# Recognizing an exposed strand on a Paracoccus AsnC family protein

The binder covers a β-strand near the C-terminus of its target, an AsnC family protein from Paracoccus, together with the chain's aromatic tail and a neighboring helix and loop. Everything said here about structure and binding comes from computed predictions, not measurements.

Target sequence: MRPVFVQFRCVPGQTYAVADAIYEREIVSELYSTSGDYDLMAKVYIPEDEDVGHYLSENLFGIDGIMRTLTTMTFKAF

Starting sequence of the 94-residue minibinder: GEDLDEFTVVFEDDDNPPEDLKDLLDLDGDIVLFVATFENDGNDPFDDGDEPVWVHLQILKKDGDDVTFYNVPVKIPRAELNALIDQLEALAAQ

Here is the predicted structure of the unmutated complex.
Amino acid sequence: MRPVFVQFRCVPGQTYAVADAIYEREIVSELYSTSGDYDLMAKVYIPEDEDVGHYLSENLFGIDGIMRTLTTMTFKAF
Amino acid sequence: GEDLDEFTVVFEDDDNPPEDLKDLLDLDGDIVLFVATFENDGNDPFDDGDEPVWVHLQILKKDGDDVTFYNVPVKIPRAELNALIDQLEALAAQ
């Protein structure tokens, strides 16, 4: 399993609806409300045999009310 | 405390961005952190659209006691994102 972090900037007033839709996808291990340029941050585990882009497109992206995303992958860590 | 050195490179040549990126990643030192961030004005950065995605590569290298931070913004066509991910995973496995 590979961890990926996705941050979402939501349409004002729609953050709770977006958060509910993210939870309904059932692939998110952790979901946080954040301050700054983004409203939500999700931690998603990607199966080792899946293409990251395809998996996220199929299982996470496409939710109404999202204006901007930031997807963060780690390749090597301490 | 010591500040990390940071070098920001913007690739203006759409024809060969992965080759230029590979040369930058082959710098001396041990990679102790390697992160790629895909910035998208919109929902899905991995869809089949025509607009390129800003990819920010953040690399922390250690050479003895010297620590250097590289922040490399690269503009990547969406069609190339999966190939880029494969290249980055292969480099990290070395």
């Amino acid at each position: 399993m590979r961890p990926v972090f996705v941050q979402f900037r939501c349409v004002p007033g729609q953050t709770y609806a977006v958060a509910d839709a993210i939870y309904e996808r059932e692939i998110v291990s952790e979901l946080y409300s954040t301050s700054g340029d983004y409203d939500l941050m999700a931690k998603v585990y990607i199966p080792e045999d899946e293409d990251v882009g395809h998996y996220l497109s199929e299982n996470l992206f496409g939710i109404d009310g999202i204006m901007r995303t930031l997807t963060t992958m780690t390749f090597k860590a301490f | 405390g010591e500040d990390l050195d940071e070098f920001t490179v913007v690739f203006e040549d759409d024809d060969n961005p992965p080759e230029d990126l590979k040369d930058l990643l082959d710098l001396d030192g041990d990679i102790v952190l390697f992160v790629a961030t895909f910035e998208n004005d919109g929902n899905d950065p991995f869809d089949d659209g025509d607009e390129p995605v800003w990819v920010h590569l953040q690399i922390l290298k250690k050479d003895g006691d010297d620590v250097t931070f590289y922040n490399v913004p690269v503009k990547i066509p969406r069609a190339e994102l999966n190939a880029l991910i494969d290249q980055l995973e292969a480099l990290a496995a070395q």

The binder's second strand pairs with the target strand running from Met67 to Lys76. The binder loop that follows lies against the target's Ser57 and the stretch from Phe61 to Ile66, while the binder's second helix covers the target's Met73 and Phe75. Each mutant is made from the running best, initially the starting design, and compared with it.

## 1. Position 37

With glutamine in place of the binder's Thr37, predicted binding is enhanced. Threonine, on the pairing strand, touches the target's Leu70 and hydrogen-bonds to its Thr72. Glutamine keeps both interactions and also packs against Thr72, while the binder's Phe46 gains contact with the target's Leu56. The longer side chain probably covers this face of the strand more fully. This mutant becomes the running best.

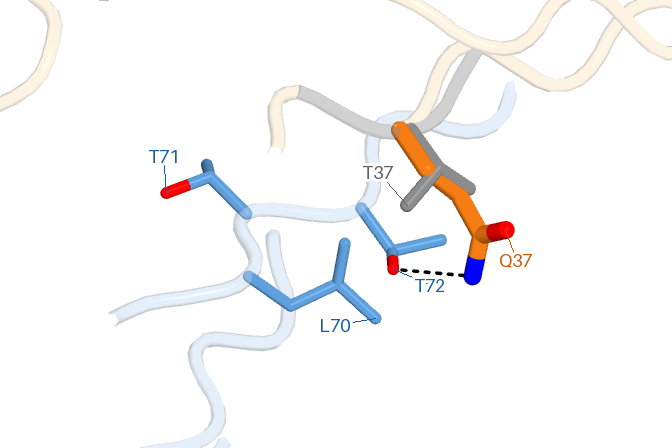
Glutamine (orange, new) in place of Thr37 (gray, old), with the target's Leu70, Thr71 and Thr72 in blue. In every panel, a dashed line is a polar contact in that particular model; only those that persist from model to model count as bonds in the text.

## 2. Position 34

The model indicates that leucine in place of the binder's Phe34 strengthens the interface. Both residues rest against the target's Phe75 and hydrogen-bond to its backbone. Leucine also restores a backbone bond to the target's Lys76, seen in the starting design, and the binder's Ile85 now reaches Phe75. A smaller hydrophobe may let the strand and helix settle more closely around that ring. Leu34 is carried forward.

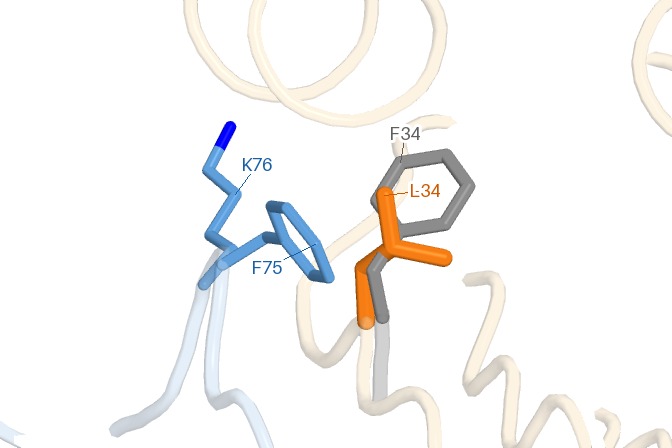
Leucine in place of Phe34, with the target's Phe75 and Lys76.

## 3. Position 40

By the calculations, phenylalanine in place of the binder's Asn40 appears neutral for binding. Either residue meets the target only through backbone hydrogen bonding with Thr69, which may explain why such different side chains serve equally. The running best keeps Asn40.

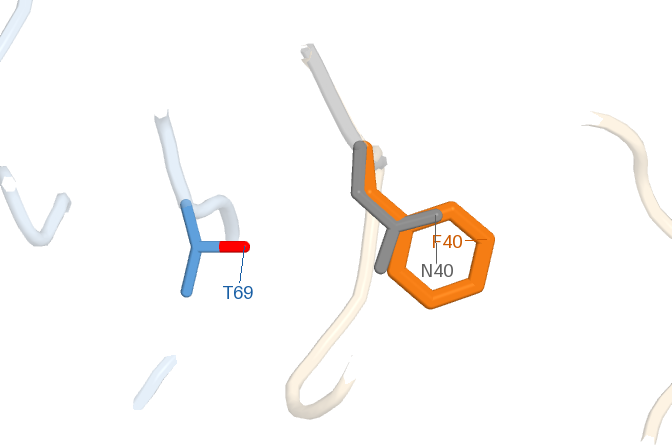
Phenylalanine in place of Asn40, with the target's Thr69.

## 4. Position 49

With aspartate in place of the binder's Gly49, predicted binding is reduced. This loop glycine has no consistent target contact, and aspartate only grazes the target's His54. The binder's helix gains contact with the target's Asp51 and Val52, but binder residues Gly42 and Asn43 lose their backbone bonds to the target's Thr69. The loop may need glycine's conformational freedom to sit properly, and Gly49 stays.

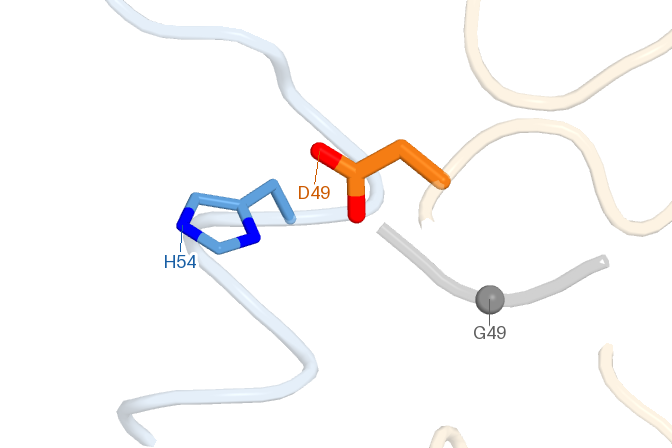
Aspartate in place of Gly49 near the target's His54, with the old binder superimposed on the new pose.

## 5. Position 82

The model suggests that methionine in place of the binder's Asn82 leaves the interface about as strong. Asparagine, on the second helix, only brushes the target's Asp51 and Gly53. Methionine lies against Asp51, but a nonpolar chain probably gains little from a charged neighbor. The running best is unchanged.

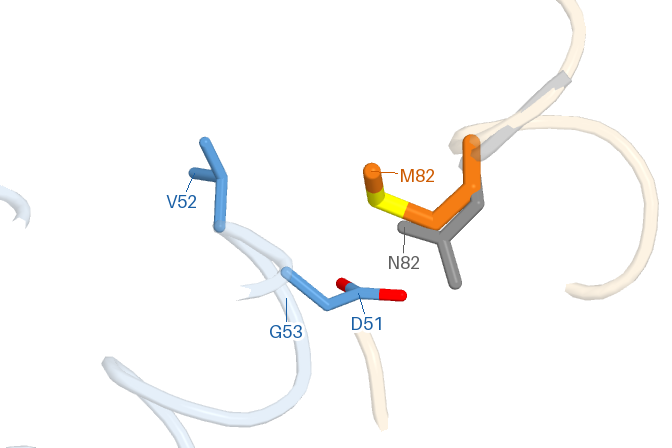
Methionine in place of Asn82, with the target's Asp51, Val52 and Gly53.

## 6. Positions 40 and 43

By the calculations, glutamate in place of the binder's Asn40, together with tyrosine in place of its Asn43, appears to compromise binding severely. Glu40 preserves the backbone pairing with the target's Thr69. Asn43 hydrogen-bonds to the backbone of the target's Gly62 and Ile63 and, through its own backbone, to Thr69, whereas tyrosine retains only the contact with the target's Ile66. The binder's Gly42 also loses its bond to Thr69, and its Phe46 leaves the target's Phe61.

These losses point toward position 43, although the paired mutant cannot separate the two substitutions. Neither is kept.

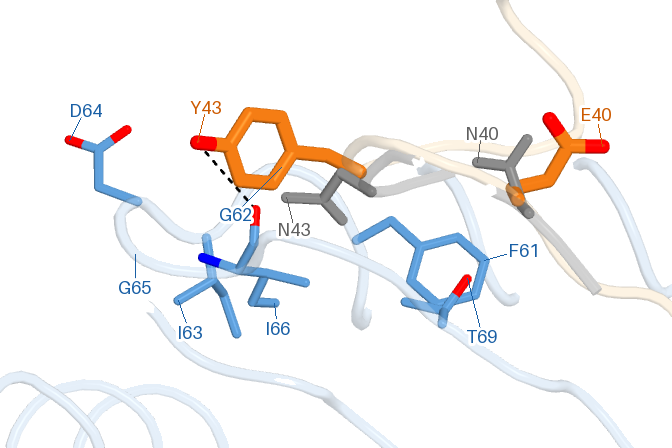
Tyrosine in place of Asn43 and glutamate in place of Asn40, with the target's Phe61 through Ile66 and Thr69.

## 7. Position 35

With isoleucine in place of the binder's Val35, predicted binding is essentially unaltered. Both are β-branched residues well suited to a strand, and both touch the target's Thr74. The extra methylene finds no new partner, and Val35 remains.

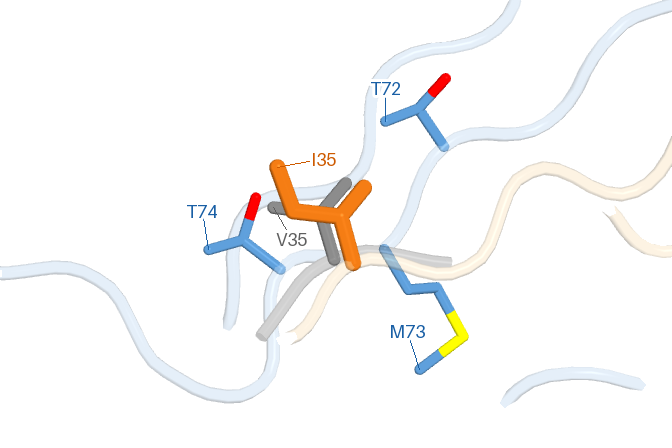
Isoleucine in place of Val35, with the target's Thr72, Met73 and Thr74.

## 8. Positions 82 and 85

The model indicates that proline in place of the binder's Asn82, with methionine in place of its Ile85, leaves the interface at similar strength. Proline gives up the faint contacts with the target's Asp51 and Gly53. Methionine covers the target's Met73 and Phe75 as isoleucine does, and the binder's Ala36 gains contact with Phe75. The hydrophobic patch thus stays covered, though opposing effects could be cancelling. Neither substitution is adopted.

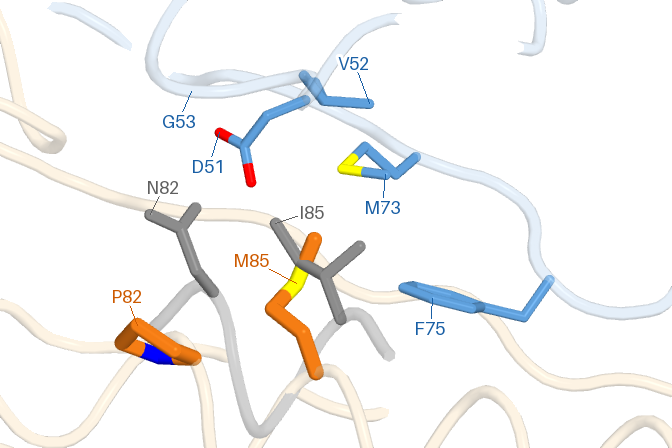
Methionine in place of Ile85 and proline in place of Asn82, with the target's Asp51, Gly53, Met73 and Phe75.

## 9. Positions 37 and 42

By the calculations, serine in place of the binder's Gln37, with phenylalanine in place of its Gly42, appears to compromise binding. Serine still touches the target's Leu70 and Thr72 but lacks the hydrogen bond to Thr72. Phenylalanine reaches in among the target's Val6, Phe8, Leu56, Ser57, Leu60 and Thr69, yet forfeits glycine's backbone bonds to Met67 and Thr69. The salt bridge from the binder's Asp41 to the target's Arg68 also breaks.

The new hydrophobic contact may not repay the disrupted pairing, but either substitution could contribute to the decline. The running best stands.

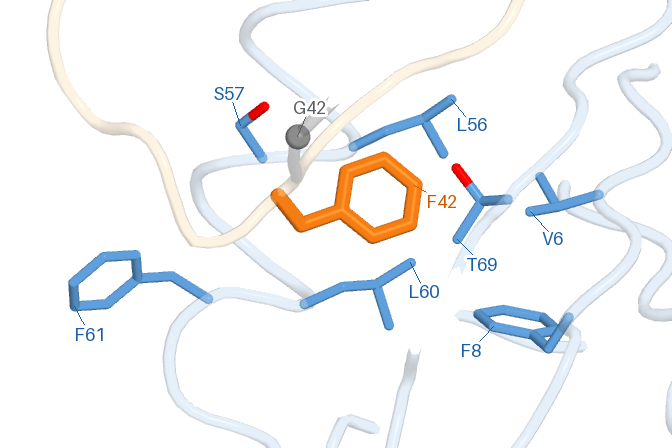
Phenylalanine in place of Gly42 among the target's Val6, Phe8, Leu56 and Leu60, with the old binder superimposed on the new pose.

## 10. Position 32

With leucine in place of the binder's Val32, predicted binding is about the same. Both side chains only skim the target's tail at Lys76, Ala77 and Phe78, so the added length makes no firm contact here. The substitution is set aside.

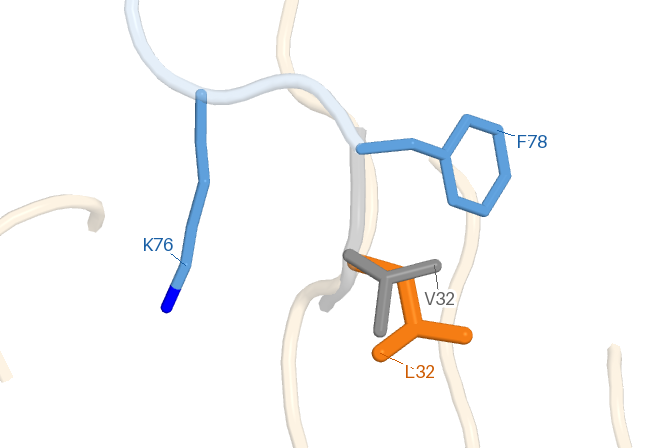
Leucine in place of Val32, with the target's Lys76 and Phe78.

## 11. Position 82

The model suggests that glycine in place of the binder's Asn82 weakens the interface. The light contacts with the target's Asp51 and Gly53 vanish, and the binder's Val35 leaves the target's Thr74. The Pro82 mutant also lacks contacts at position 82 without a net penalty, so their loss is an unconvincing explanation. Glycine's flexibility may instead loosen the helix. Asn82 is retained.

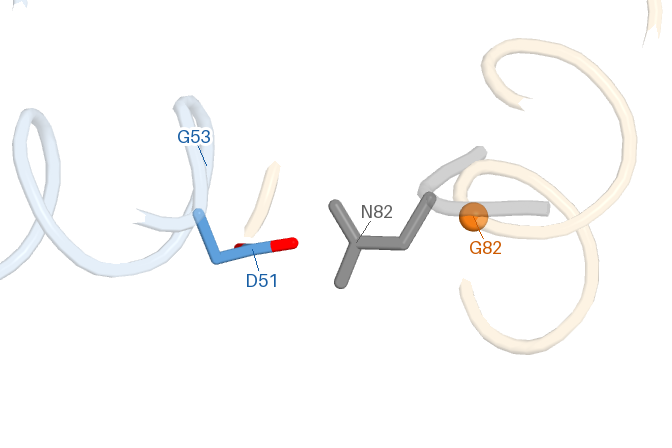
Glycine in place of Asn82, with the target's Asp51 and Gly53.

## 12. Position 43

By the calculations, leucine in place of the binder's Asn43 appears to compromise binding severely. Leucine is close to asparagine in size and still touches the target's Ile66, but its side chain cannot hydrogen-bond to the backbone of Gly62 and Ile63. The backbone bond from position 43 to the target's Thr69 disappears, as do those from the binder's Gly42 to Met67 and Thr69. The binder's Glu39 shifts from the target's Leu70 to Tyr38 and Arg68.

This single substitution suggests that a polar group able to engage the target's loop helps hold the adjacent pairing together. The mutant is discarded.

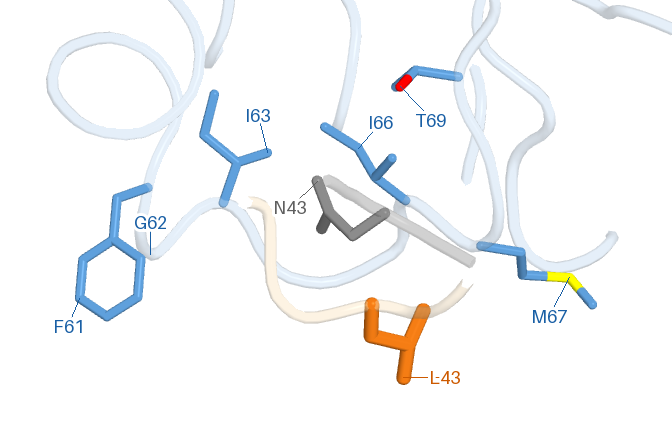
Leucine in place of Asn43, with the target's Gly62, Ile63, Ile66, Met67 and Thr69.

## 13. Positions 45 and 88

With isoleucine in place of both the binder's Pro45 and its Leu88, predicted binding is greatly reduced. Position 45 still touches the target's Phe61, and position 88 its Phe75. The far end of the pairing rearranges, however: the binder's Ile31 and Leu34 lose their backbone bonds to the target's Lys76, and Leu34 moves from Phe75 to Phe78.

Losing proline could relax the loop, and a β-branched residue could disturb the helix, but the contacts do not show which matters. Both substitutions are dropped.

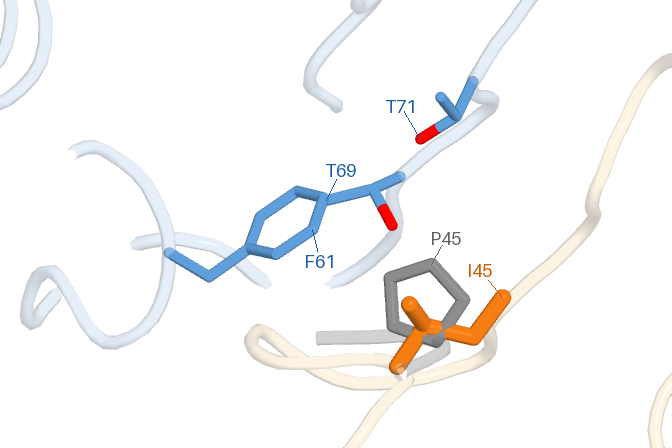
Isoleucine in place of Pro45, with the target's Phe61, Thr69 and Thr71.

## 14. Position 89

The model indicates that arginine in place of the binder's Glu89 leaves the interface about as strong. A salt bridge with the target's Arg2 gives way to neighboring like charges, while contact with the target's Phe75 persists. The charge pair probably contributes little, as is common where water can screen it. The running best keeps Glu89.

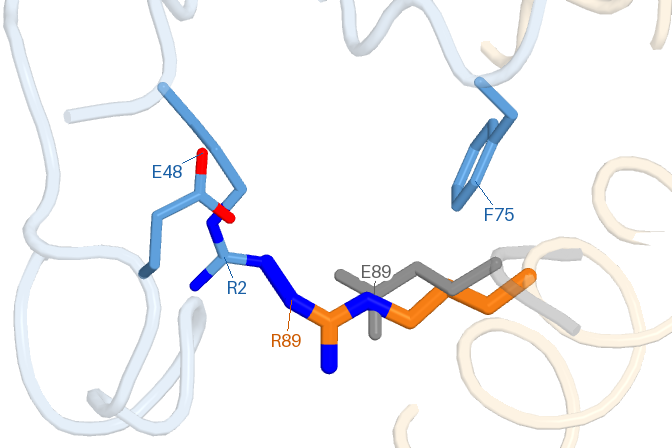
Arginine in place of Glu89, with the target's Arg2, Glu48 and Phe75.

## 15. Positions 32 and 43

By the calculations, leucine in place of the binder's Val32, together with glutamate in place of its Asn43, appears to boost binding. Leu32 now rests against the target's Phe78. Glutamate preserves asparagine's hydrogen bonds to the target's Gly62, Ile63 and Thr69, and extends its packing from Gly62 and Ile66 to include Phe61 and Ile63. The binder's Phe46 loses contact with Phe61.

Since Leu32 alone is neutral, Glu43 is the likelier source of the gain, although the two may cooperate. Unlike leucine or tyrosine, it appears to add reach while still satisfying the target's backbone. Both substitutions enter the running best.

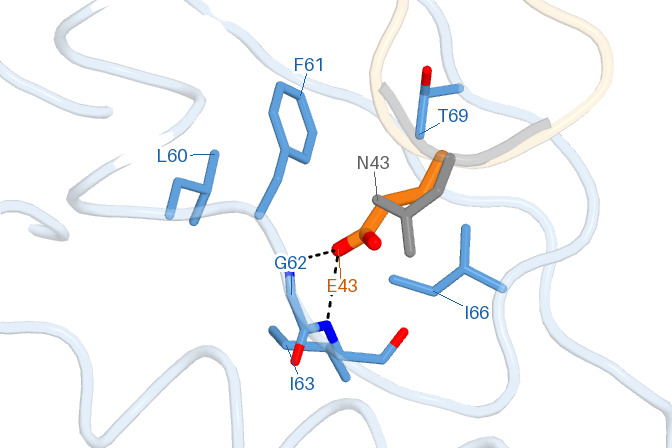
Glutamate in place of Asn43, with the target's Phe61, Gly62, Ile63, Ile66 and Thr69.

## 16. Position 82

With glutamine in place of the binder's Asn82, predicted binding is essentially unaltered. In the running best, asparagine now hydrogen-bonds to the target's Asp51. Glutamine lies against Asp51 and bonds to the backbone of the target's Val52 instead, apparently an even exchange. Asn82 stays.

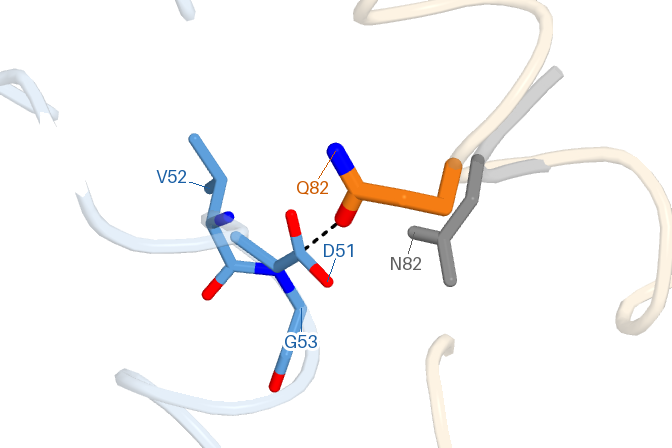
Glutamine in place of Asn82, with the target's Asp51, Val52 and Gly53.

## 17. Position 47

The model suggests that tryptophan in place of the binder's Asp47 weakens the interface greatly. Aspartate has no lasting target contact, whereas tryptophan meets the target's Val52, Gly53 and Thr71, and the binder's Pro45 and Phe46 find new partners. However, the binder's Gly42 loses its backbone bond to the target's Thr69, and Glu43 loses both its hydrogen bond to the target's Gly62 and its contact with Phe61. The bulky ring seems to displace the loop from its anchors. Asp47 is retained.

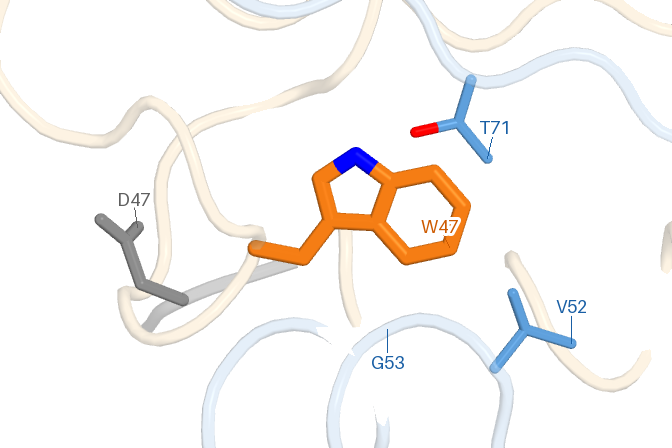
Tryptophan in place of Asp47, with the target's Val52, Gly53 and Thr71.

## 18. Position 85

By the calculations, valine in place of the binder's Ile85 appears neutral for binding. The shorter side chain still covers the target's Met73 and Phe75, although the binder's Asn82 loses its hydrogen bond to the target's Asp51. As the Met85 mutant also suggests, this site seems to accept hydrophobes of varied size. The running best is unchanged.

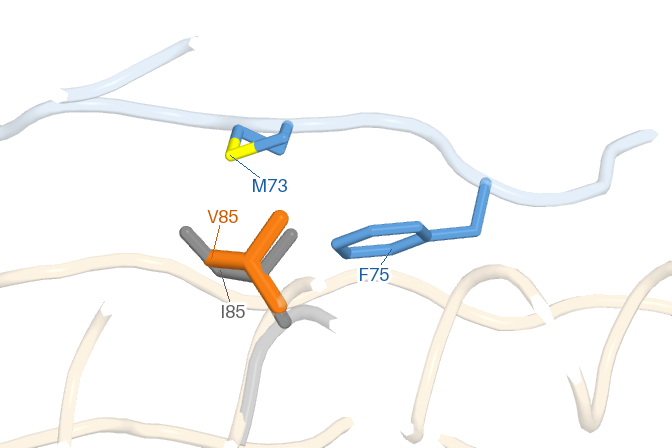
Valine in place of Ile85, with the target's Met73 and Phe75.

## 19. Position 37

With glutamate in place of the binder's Gln37, predicted binding is about the same. Glutamate keeps the packing against the target's Leu70 and Thr72 but drops the hydrogen bond to Thr72. Glutamine's advantage over threonine therefore probably owes more to reach than to that bond. Gln37 remains.

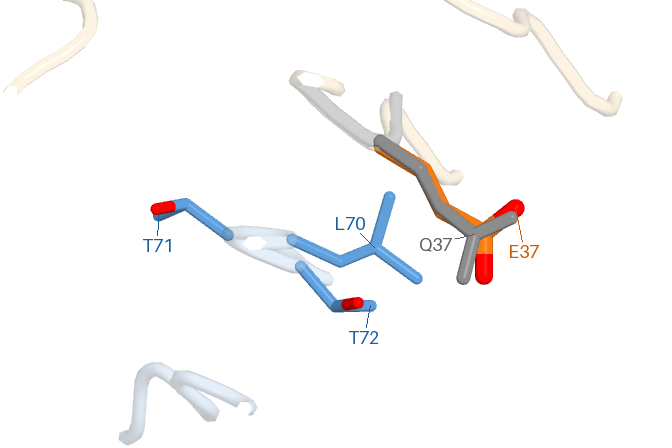
Glutamate in place of Gln37, with the target's Leu70, Thr71 and Thr72.

## What the target asks of a binder

The best design overall is mutant 15, which carries Leu32, Leu34, Gln37 and Glu43. It is predicted to bind far better than the starting design, and its interface is modelled with confidence.

Final sequence: GEDLDEFTVVFEDDDNPPEDLKDLLDLDGDILLLVAQFENDGEDPFDDGDEPVWVHLQILKKDGDDVTFYNVPVKIPRAELNALIDQLEALAAQ

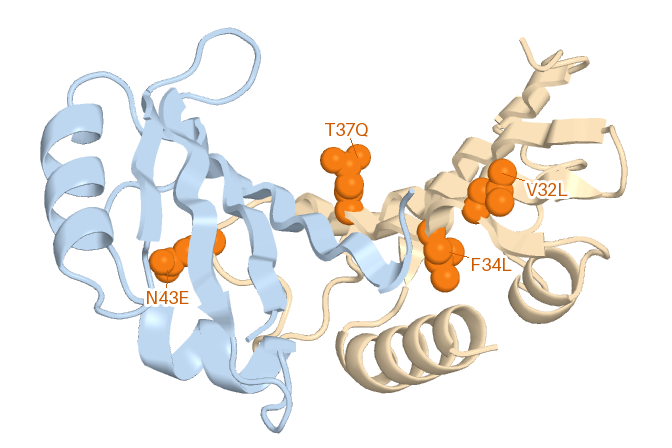
The final complex, with the target in pale blue, the binder in pale orange and the side chains that differ from the start as orange spheres.

The predictions favor sustained backbone pairing along the target's Met67 to Lys76, supplied by binder residues 34, 36, 38, 40 and 42. On that strand they favor leucine over phenylalanine at binder position 34, beside the target's Phe75, and a long side chain such as glutamine or glutamate at 37, over the target's Leu70 and Thr72. The best models also keep the target's Met73 and Phe75 covered by hydrophobic groups, including the binder's Phe38, Ile85 and Leu88.

The binder's loop is the most sensitive region tested. The predictions favor a hydrogen-bond acceptor at position 43, glutamate or asparagine, facing the backbone of the target's Gly62 and Ile63, with glycine at 42 and 49. Every mutant that loses the backbone bond between binder position 42 and the target's Thr69 is predicted to bind less well, even when it gains contacts elsewhere.

Binder positions 35, 40, 82, 85 and 89 appear more tolerant. The predictions disfavor leucine at 43, tryptophan at 47, aspartate at 49 and glycine at 82. On the weaker evidence of paired substitutions, they also caution against aromatic rings at 42 or 43 and against isoleucine at both 45 and 88.